# A nanobody against a HypC family chaperone

The surface this nanobody covers is a patch of β-strands and short loops, largely hydrophobic with charged residues along its edge. It belongs to a HypC/HybG/HupF family hydrogenase formation chaperone from a Candidatus Bathyarchaeota archaeon.

Target sequence: MCWGVPARVLKLEKFKALVDFGGGIEREVLVAVEDLKVGDYVIVHAGIAISKIDKEEALKVLEAYMDMTIQLAREDGLNEEDVKQYYRELMSEISGGINHE

Starting nanobody: QVQLQESGGGLVQPGGSLRLSCAASGRTFSDDAMSWFRQAPGKEREFVAVALSGGIETFYADSVQGRFTVSRDDAKNTVYLQMNSLKPEDTAVYYCAILETENFDIVTEYWGQGTQVTVSS

Here is the predicted structure of the unmutated complex.
Amino acid sequence: MCWGVPARVLKLEKFKALVDFGGGIEREVLVAVEDLKVGDYVIVHAGIAISKIDKEEALKVLEAYMDMTIQLAREDGLNEEDVKQYYRELMSEISGGINHE
Amino acid sequence: QVQLQESGGGLVQPGGSLRLSCAASGRTFSDDAMSWFRQAPGKEREFVAVALSGGIETFYADSVQGRFTVSRDDAKNTVYLQMNSLKPEDTAVYYCAILETENFDIVTEYWGQGTQVTVSS
């Protein structure tokens, strides 16, 4: 099962968008939703923005993704604190964008 | 060599139906999303529908929701667009597109040549 990843729309060009997955990880995706605007949050799956979500929903999906990654690190014997710090920085960047609106 | 070939376009009256097909060759695309886009004269190309891998998850532009159905036959490496209740506003060249992705990044886009759909009385 592929998990959709939240991203914030930075730029719209025709049927494409440049999105930020957090931390400056920018990717071009195809747009499958109507009425998308710069600053909207979307779920990206398979290179396609397939739904809009609000900021609160975006944070919940990121938290769920972070929890899964931490569980995998624990199972593999990797350093959980390094993983947590990566996601704290990502979450801080997303929250900072929300707070600076 | 990957090639996409659309077919099934034509002239139809308002309220009519058409079924578009897009046959892919060169490799199997069962793990990739298969999409339809359209471009009306003087307008930008716009999303119509997408069938994700496996064909279970599908998404539609609001303007076609409930009238168009995307489906795929992975054994034939083919995506279809069933268009019902057609309106003059649906007049456009319809393109199929297949996206190869890696970790949410589009690494390759494949596009067909397009097939004309004209809806007029």

Every structure and outcome here is a computer model's view of the interface, with no laboratory measurement behind it. Numbering runs sequentially along each chain, without an antibody scheme. Each design is compared with the template, the best design so far.

## CDR3 and CDR2 at the hydrophobic patch

In CDR3, the binder's Leu99 rests against the target's Leu30 and Ile48. Is the L99D variant predicted to bind more tightly than the template? No, far less tightly. The model finds no reliable pose, probably because a carboxylate is costly to bury between hydrocarbon side chains.

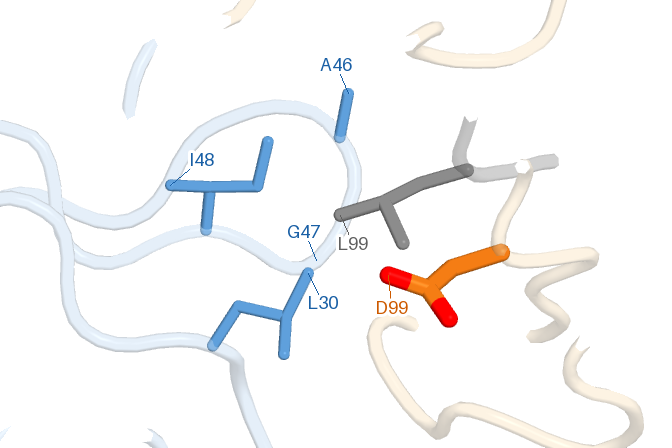
L99D near the target's Leu30 and Ile48, with the old side chain gray, the new one orange and target residues blue. Only one of the repeated predictions is pictured each time, with dashes for its possible hydrogen bonds; the text goes by what most predictions agree on, which may be fewer bonds.

The binder's Phe104 meets the target's Val5, Phe21 and Val44. Does F104N leave predicted binding intact? Yes, essentially untouched. Asparagine keeps Phe21 and Val44 and hydrogen-bonds to the target backbone at Ala46 and Gly47, which may offset the lost ring.

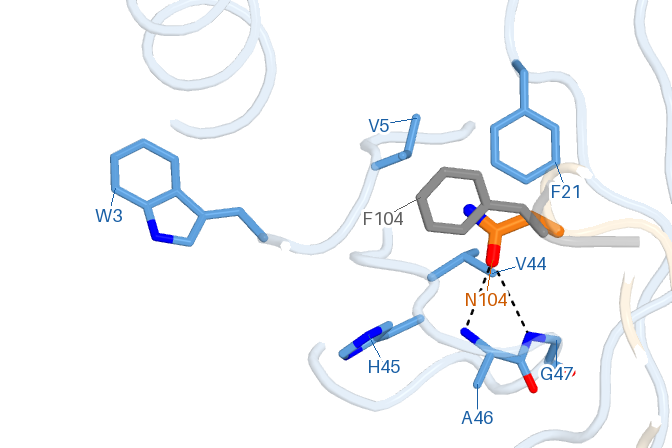
F104N among the target's Phe21, Val44, Ala46 and Gly47.

The binder's Leu52 and Phe59 in CDR2, and Thr101 in CDR3, touch the target's His45, Ile50 and Ala46, respectively. True or false: L52T/F59W/T101Q is predicted to bind less tightly than the template. True. The pose becomes uncertain, and none of the three mutations can be singled out.

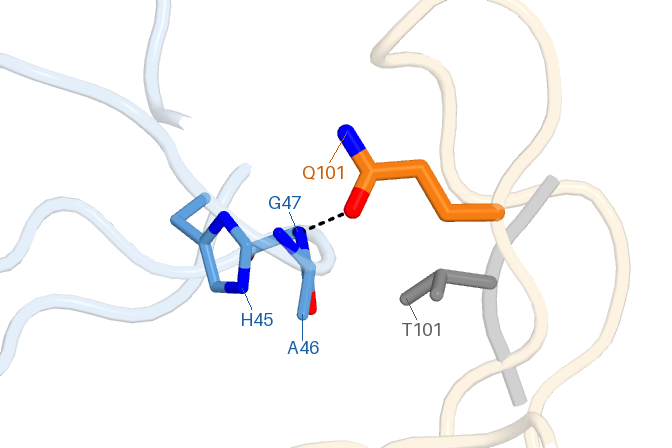
T101Q beside the target's His45, Ala46 and Gly47.

E57Q/F104Y changes the binder's Glu57, which only grazes the target's His45, and the ring beside its Val5, Phe21 and Val44. Is it worth making? Not for binding, as no change is expected. Gln57 bonds to the backbone of the target's Met1, while Tyr104 retains Val5 and Phe21 but loses Val44.

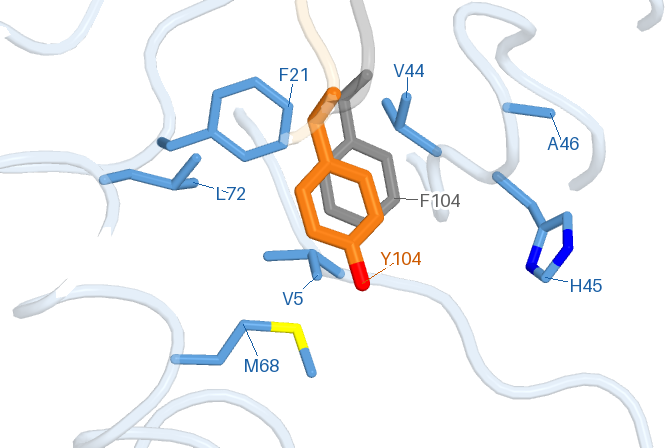
F104Y near the target's Val5, Phe21 and Val44.

Will F104Y alone, replacing that same ring, strengthen the modelled interaction? No, it stays about as strong. Tyrosine again touches the target's Val5 and Phe21, so the hydroxyl seems tolerated without adding anything.

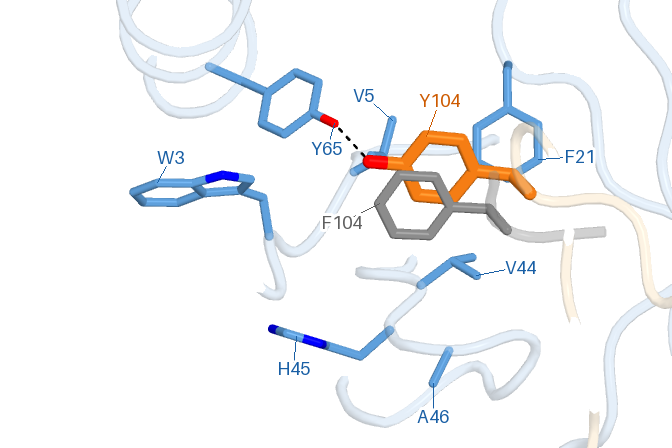
F104Y alone, with the target's Val5, Phe21 and Val44.

The binder's Thr101 lies against the target's Ala46. Does T101D give tighter predicted binding? No, it is about equally tight. Aspartate keeps the contact, suggesting that this position is open enough to accept a charge.

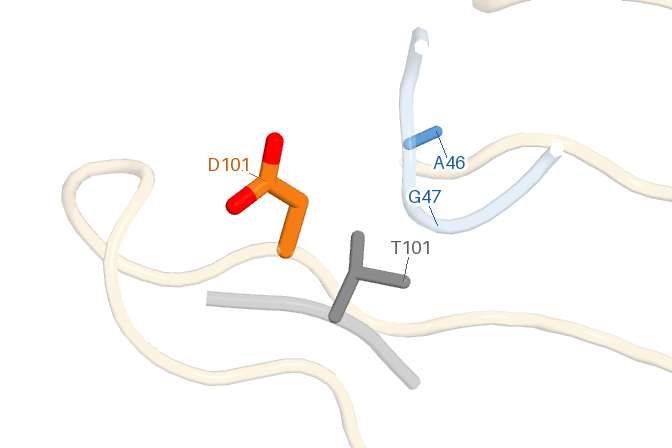
T101D beside the target's Ala46 and Gly47.

Does T101I, at the same Ala46 contact, preserve predicted binding? Yes, and it improves it, so this design becomes the template. Ile101 still touches Ala46. Elsewhere, the binder's Glu57 hydrogen-bonds to the target's His45 and Phe47 reaches its Leu30, while the binder's Arg45, Leu52 and Leu99 each lose a contact. A branched hydrocarbon may seat the loop better, though the local contacts do not explain the gain.

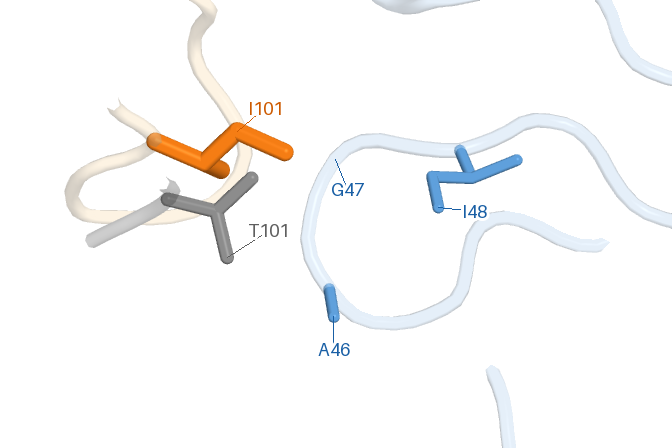
T101I near the target's Ala46, Gly47 and Ile48.

## The CDR3 tip and the strand from Arg27 to Leu30

The binder's Asp105 now touches the target's Arg27 and bonds to its Glu28 backbone. The neighboring Ile106 meets the target's Lys16, Val29 and Leu30 and pairs backbones with Glu28. True or false: D105N/I106E weakens predicted binding. False; it binds more tightly in the model and becomes the template.

The pose shifts. Asn105 moves to the target's Phe21 and Val44 and bonds to its Gly47 backbone, while Glu106 lies against Arg27. The contact changes elsewhere that came with T101I are reversed. An amide may suit the site beside Phe21, but the two mutations share the credit.

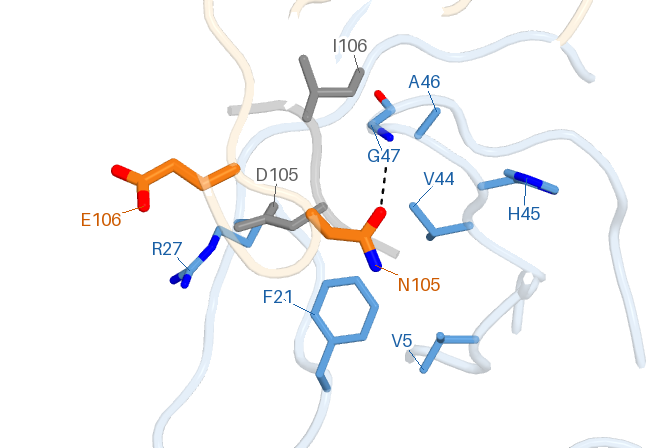
D105N/I106E near the target's Phe21, Arg27, Val44 and Gly47, with the old binder laid onto the new pose.

Here the binder's Asn103 has no lasting contact, while Phe104 touches the target's Val5, Phe21 and Ile25 and bonds through its backbone to Arg27. Is N103D/F104N worthwhile? Probably not; predicted binding falls sharply, and no convincing pose emerges. With Asn105 already beside Val44, position 104 may need its ring in this arrangement, though the two mutations are not separated.

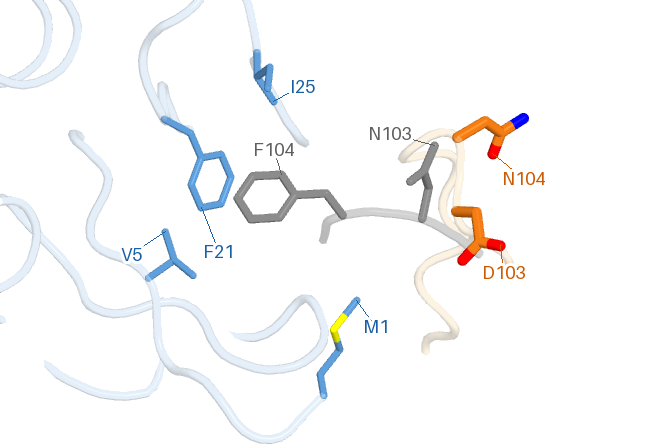
N103D/F104N laid onto the earlier pose, near the target's Val5, Phe21 and Ile25.

The binder's Leu99 again sits against the target's Leu30 and Ile48. Will L99F let it engage more strongly? No, much less strongly by prediction. The model cannot settle on a placement, perhaps because this loop arrangement has no room for the ring.

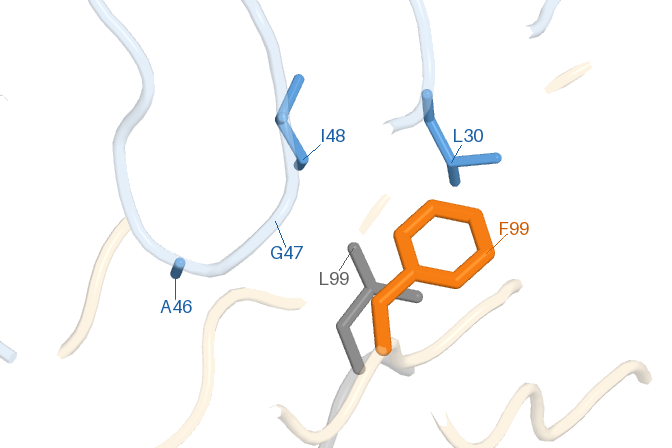
L99F laid onto the earlier pose, near the target's Leu30 and Ile48.

L99F/F104N/E106I changes that leucine, the ring beside the target's Val5, Phe21 and Ile25, and the glutamate against its Arg27. Is this variant predicted to bind more tightly? Yes, and it becomes the template.

The pose shifts again. Phe99 touches the target's Phe15 and Leu30. Asn104 settles against Phe21 and Val44 and bonds to the Ala46 and Gly47 backbone, and the restored Ile106 returns to the strand, pairing backbones with Glu28. The binder's Glu57 and Phe59 take over from Leu52 at the target's His45. L99F and F104N each appeared in a much weaker design on the previous template, so their value seems to depend on how the whole loop sits.

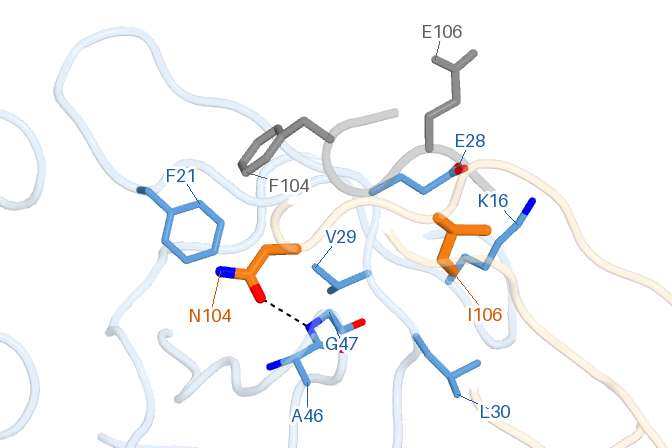
F104N/E106I near the target's Phe21, Glu28, Leu30 and Gly47, with the old binder laid onto the new pose.

The backbone of the binder's Asn103 now bonds to the target's Arg27. Does N103D leave modelled binding intact? Yes, virtually unchanged. Aspartate keeps that bond and adds a salt bridge to Arg27, which may gain little because water competes for both charges.

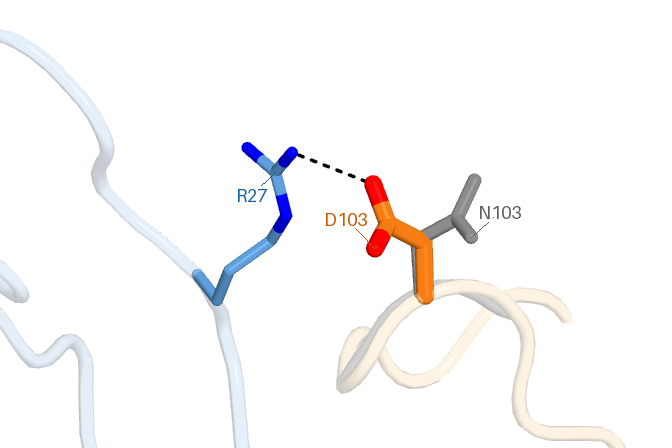
N103D beside the target's Arg27.

N103D/N104I also replaces the amide that lies by the target's Phe21 and Val44 and bonds to Ala46 and Gly47. True or false: predicted binding weakens. True, by a wide margin. Ile104 touches the target's Phe21 and Arg27, and Asp103 merely brushes Ala46 and Gly47. Since N103D alone is neutral, the likely cause is N104I, which removes hydrogen bonds this template appears to rely on.

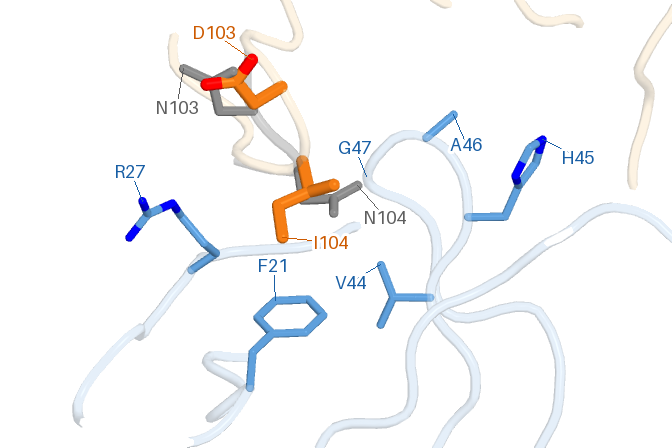
N103D/N104I near the target's Phe21, Arg27, Ala46 and Gly47.

## The CDR3 flanks and the outer loops

The binder's Thr28, in CDR1, makes no steady contact with the target. Is T28D worth it? Not for affinity, where no change is expected. Aspartate also stays clear, presumably facing water.

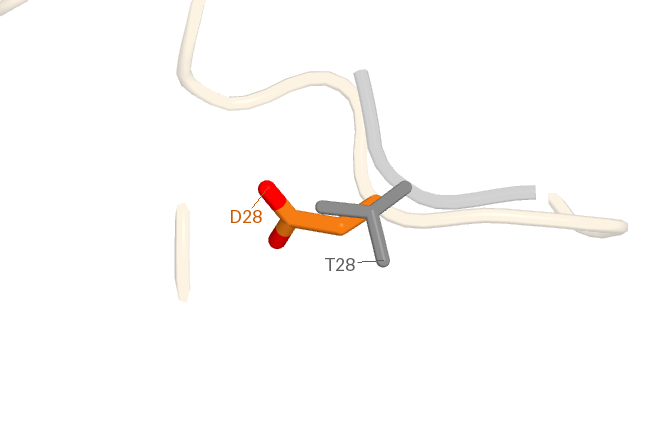
T28D, with no target residue close enough to be drawn.

The binder's Ile101 now leans on the target's Gly47. Will I101Y strengthen predicted binding? No, it weakens it greatly. Tyrosine keeps that contact and bonds to the Gly47 backbone, but the binder's Asn104 loses both its hydrogen bonds and its contact with the target's Phe21. The bulky ring probably displaces the asparagine.

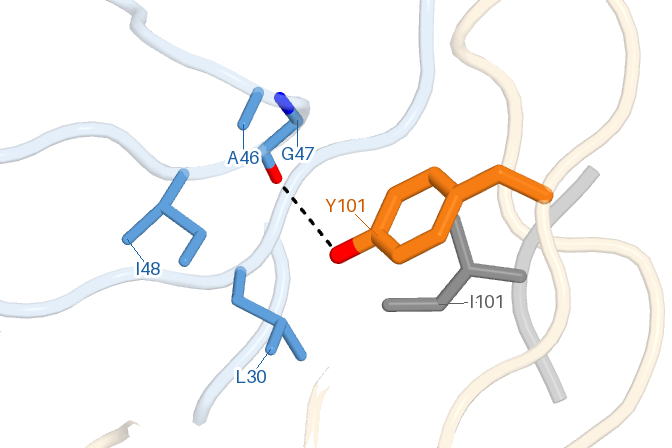
I101Y near the target's Ala46, Gly47 and Ile48.

I101T/I106V/E109A alters that Gly47 contact, the isoleucine spanning the target's Lys16 and Glu28 to Leu30, and a salt bridge from the binder's Glu109 to Lys16. Is the modelled binding tighter? No, far weaker. Thr101 keeps Gly47 and Val106 keeps the backbone pairing, but neither position 106 nor 109 reaches Lys16, and the binder's Phe99 leaves the target's Phe15. Trimming three side chains plausibly loosens the loop, though their shares are unknown.

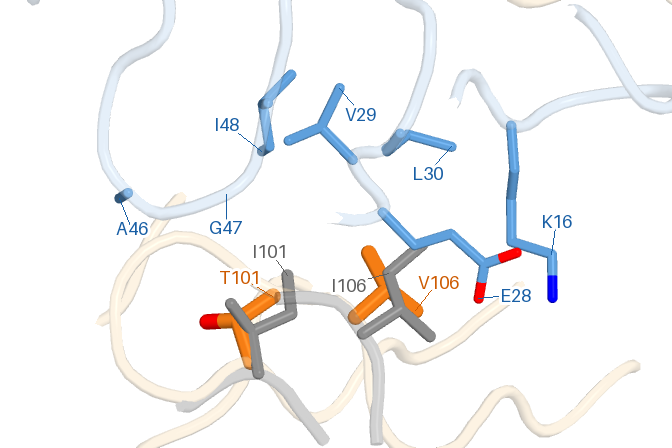
I101T/I106V near the target's Lys16, Glu28, Leu30 and Gly47.

The binder's Thr108, in CDR3, has no persistent target partner. Does T108K preserve predicted binding? Yes, essentially as it was. Lysine finds no partner either, so its charge probably remains in solvent.

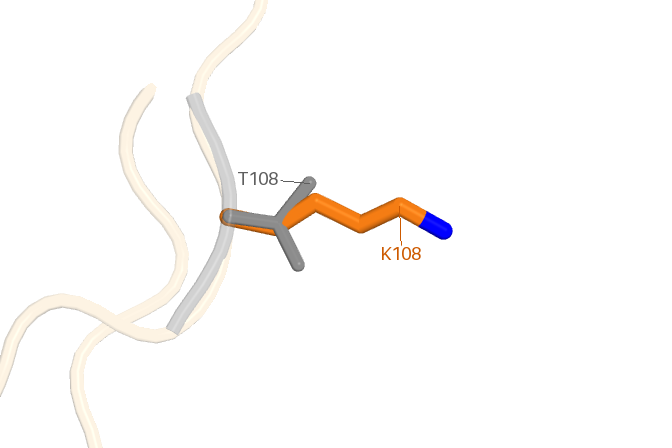
T108K, with no target residue near enough to show.

The binder's Ser53, in CDR2, likewise holds no regular contact. True or false: S53A is predicted to bind less tightly. False; binding is roughly equal. Alanine also stays off the target, suggesting that the hydroxyl is dispensable.

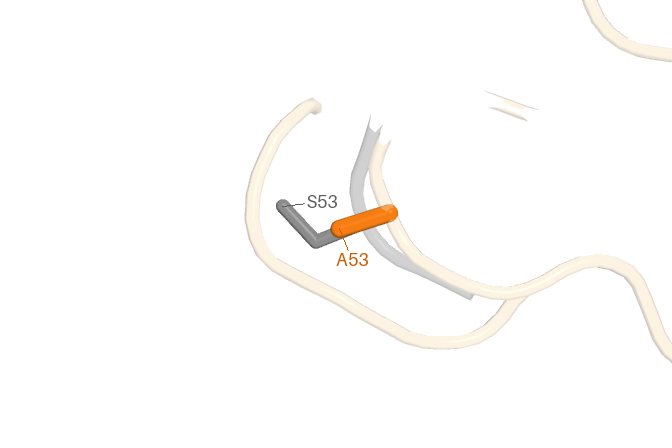
S53A, with no target residue in drawing range.

## What the target wants

The best design carries L99F/T101I/F104N/D105N. It is predicted to bind far better than the start, although its modelled interface is only moderately confident.

Final nanobody: QVQLQESGGGLVQPGGSLRLSCAASGRTFSDDAMSWFRQAPGKEREFVAVALSGGIETFYADSVQGRFTVSRDDAKNTVYLQMNSLKPEDTAVYYCAIFEIENNNIVTEYWGQGTQVTVSS

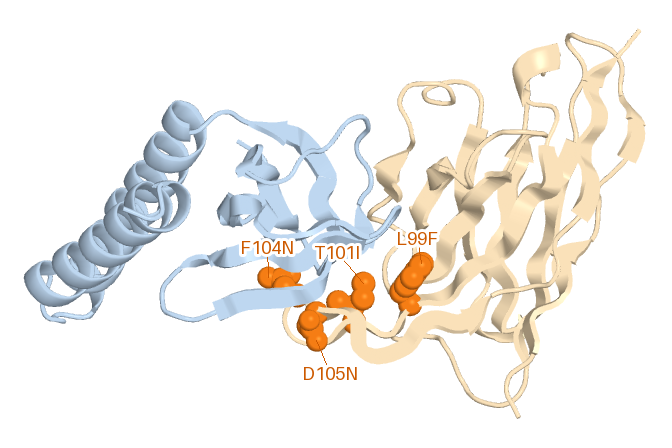
The final complex, with the target pale blue, the binder pale orange and side chains that differ from the start as orange spheres.

The predictions favor a CDR3 whose residues fit as a set. In the final arrangement, the binder has an aromatic ring at 99 against the target's Phe15 and Leu30, and a medium-sized hydrophobic side chain at 101 against Gly47. A small amide at 104 reaches the Ala46 and Gly47 backbone. Asn105 and Ile106 follow the target's strand from Arg27 to Leu30, and an acid at 109 pairs with its Lys16.

Around this loop, the binder's framework residues Phe37 and Trp111 cover the target's Phe15. In CDR2, Val50 and Leu52 meet the target's Ile48, Phe59 meets Ile50, and Glu57 bonds to His45, although these contacts are less thoroughly tested.

The predictions argue against a charge at 99, a large ring at 101, isoleucine in place of Asn104, and trimming 101, 106 and 109 together. The mutations tried at 28, 53 and 108 bring no predicted gain, nor does a salt bridge from 103. Above all, a side chain favored in one loop arrangement needs to be judged afresh in another.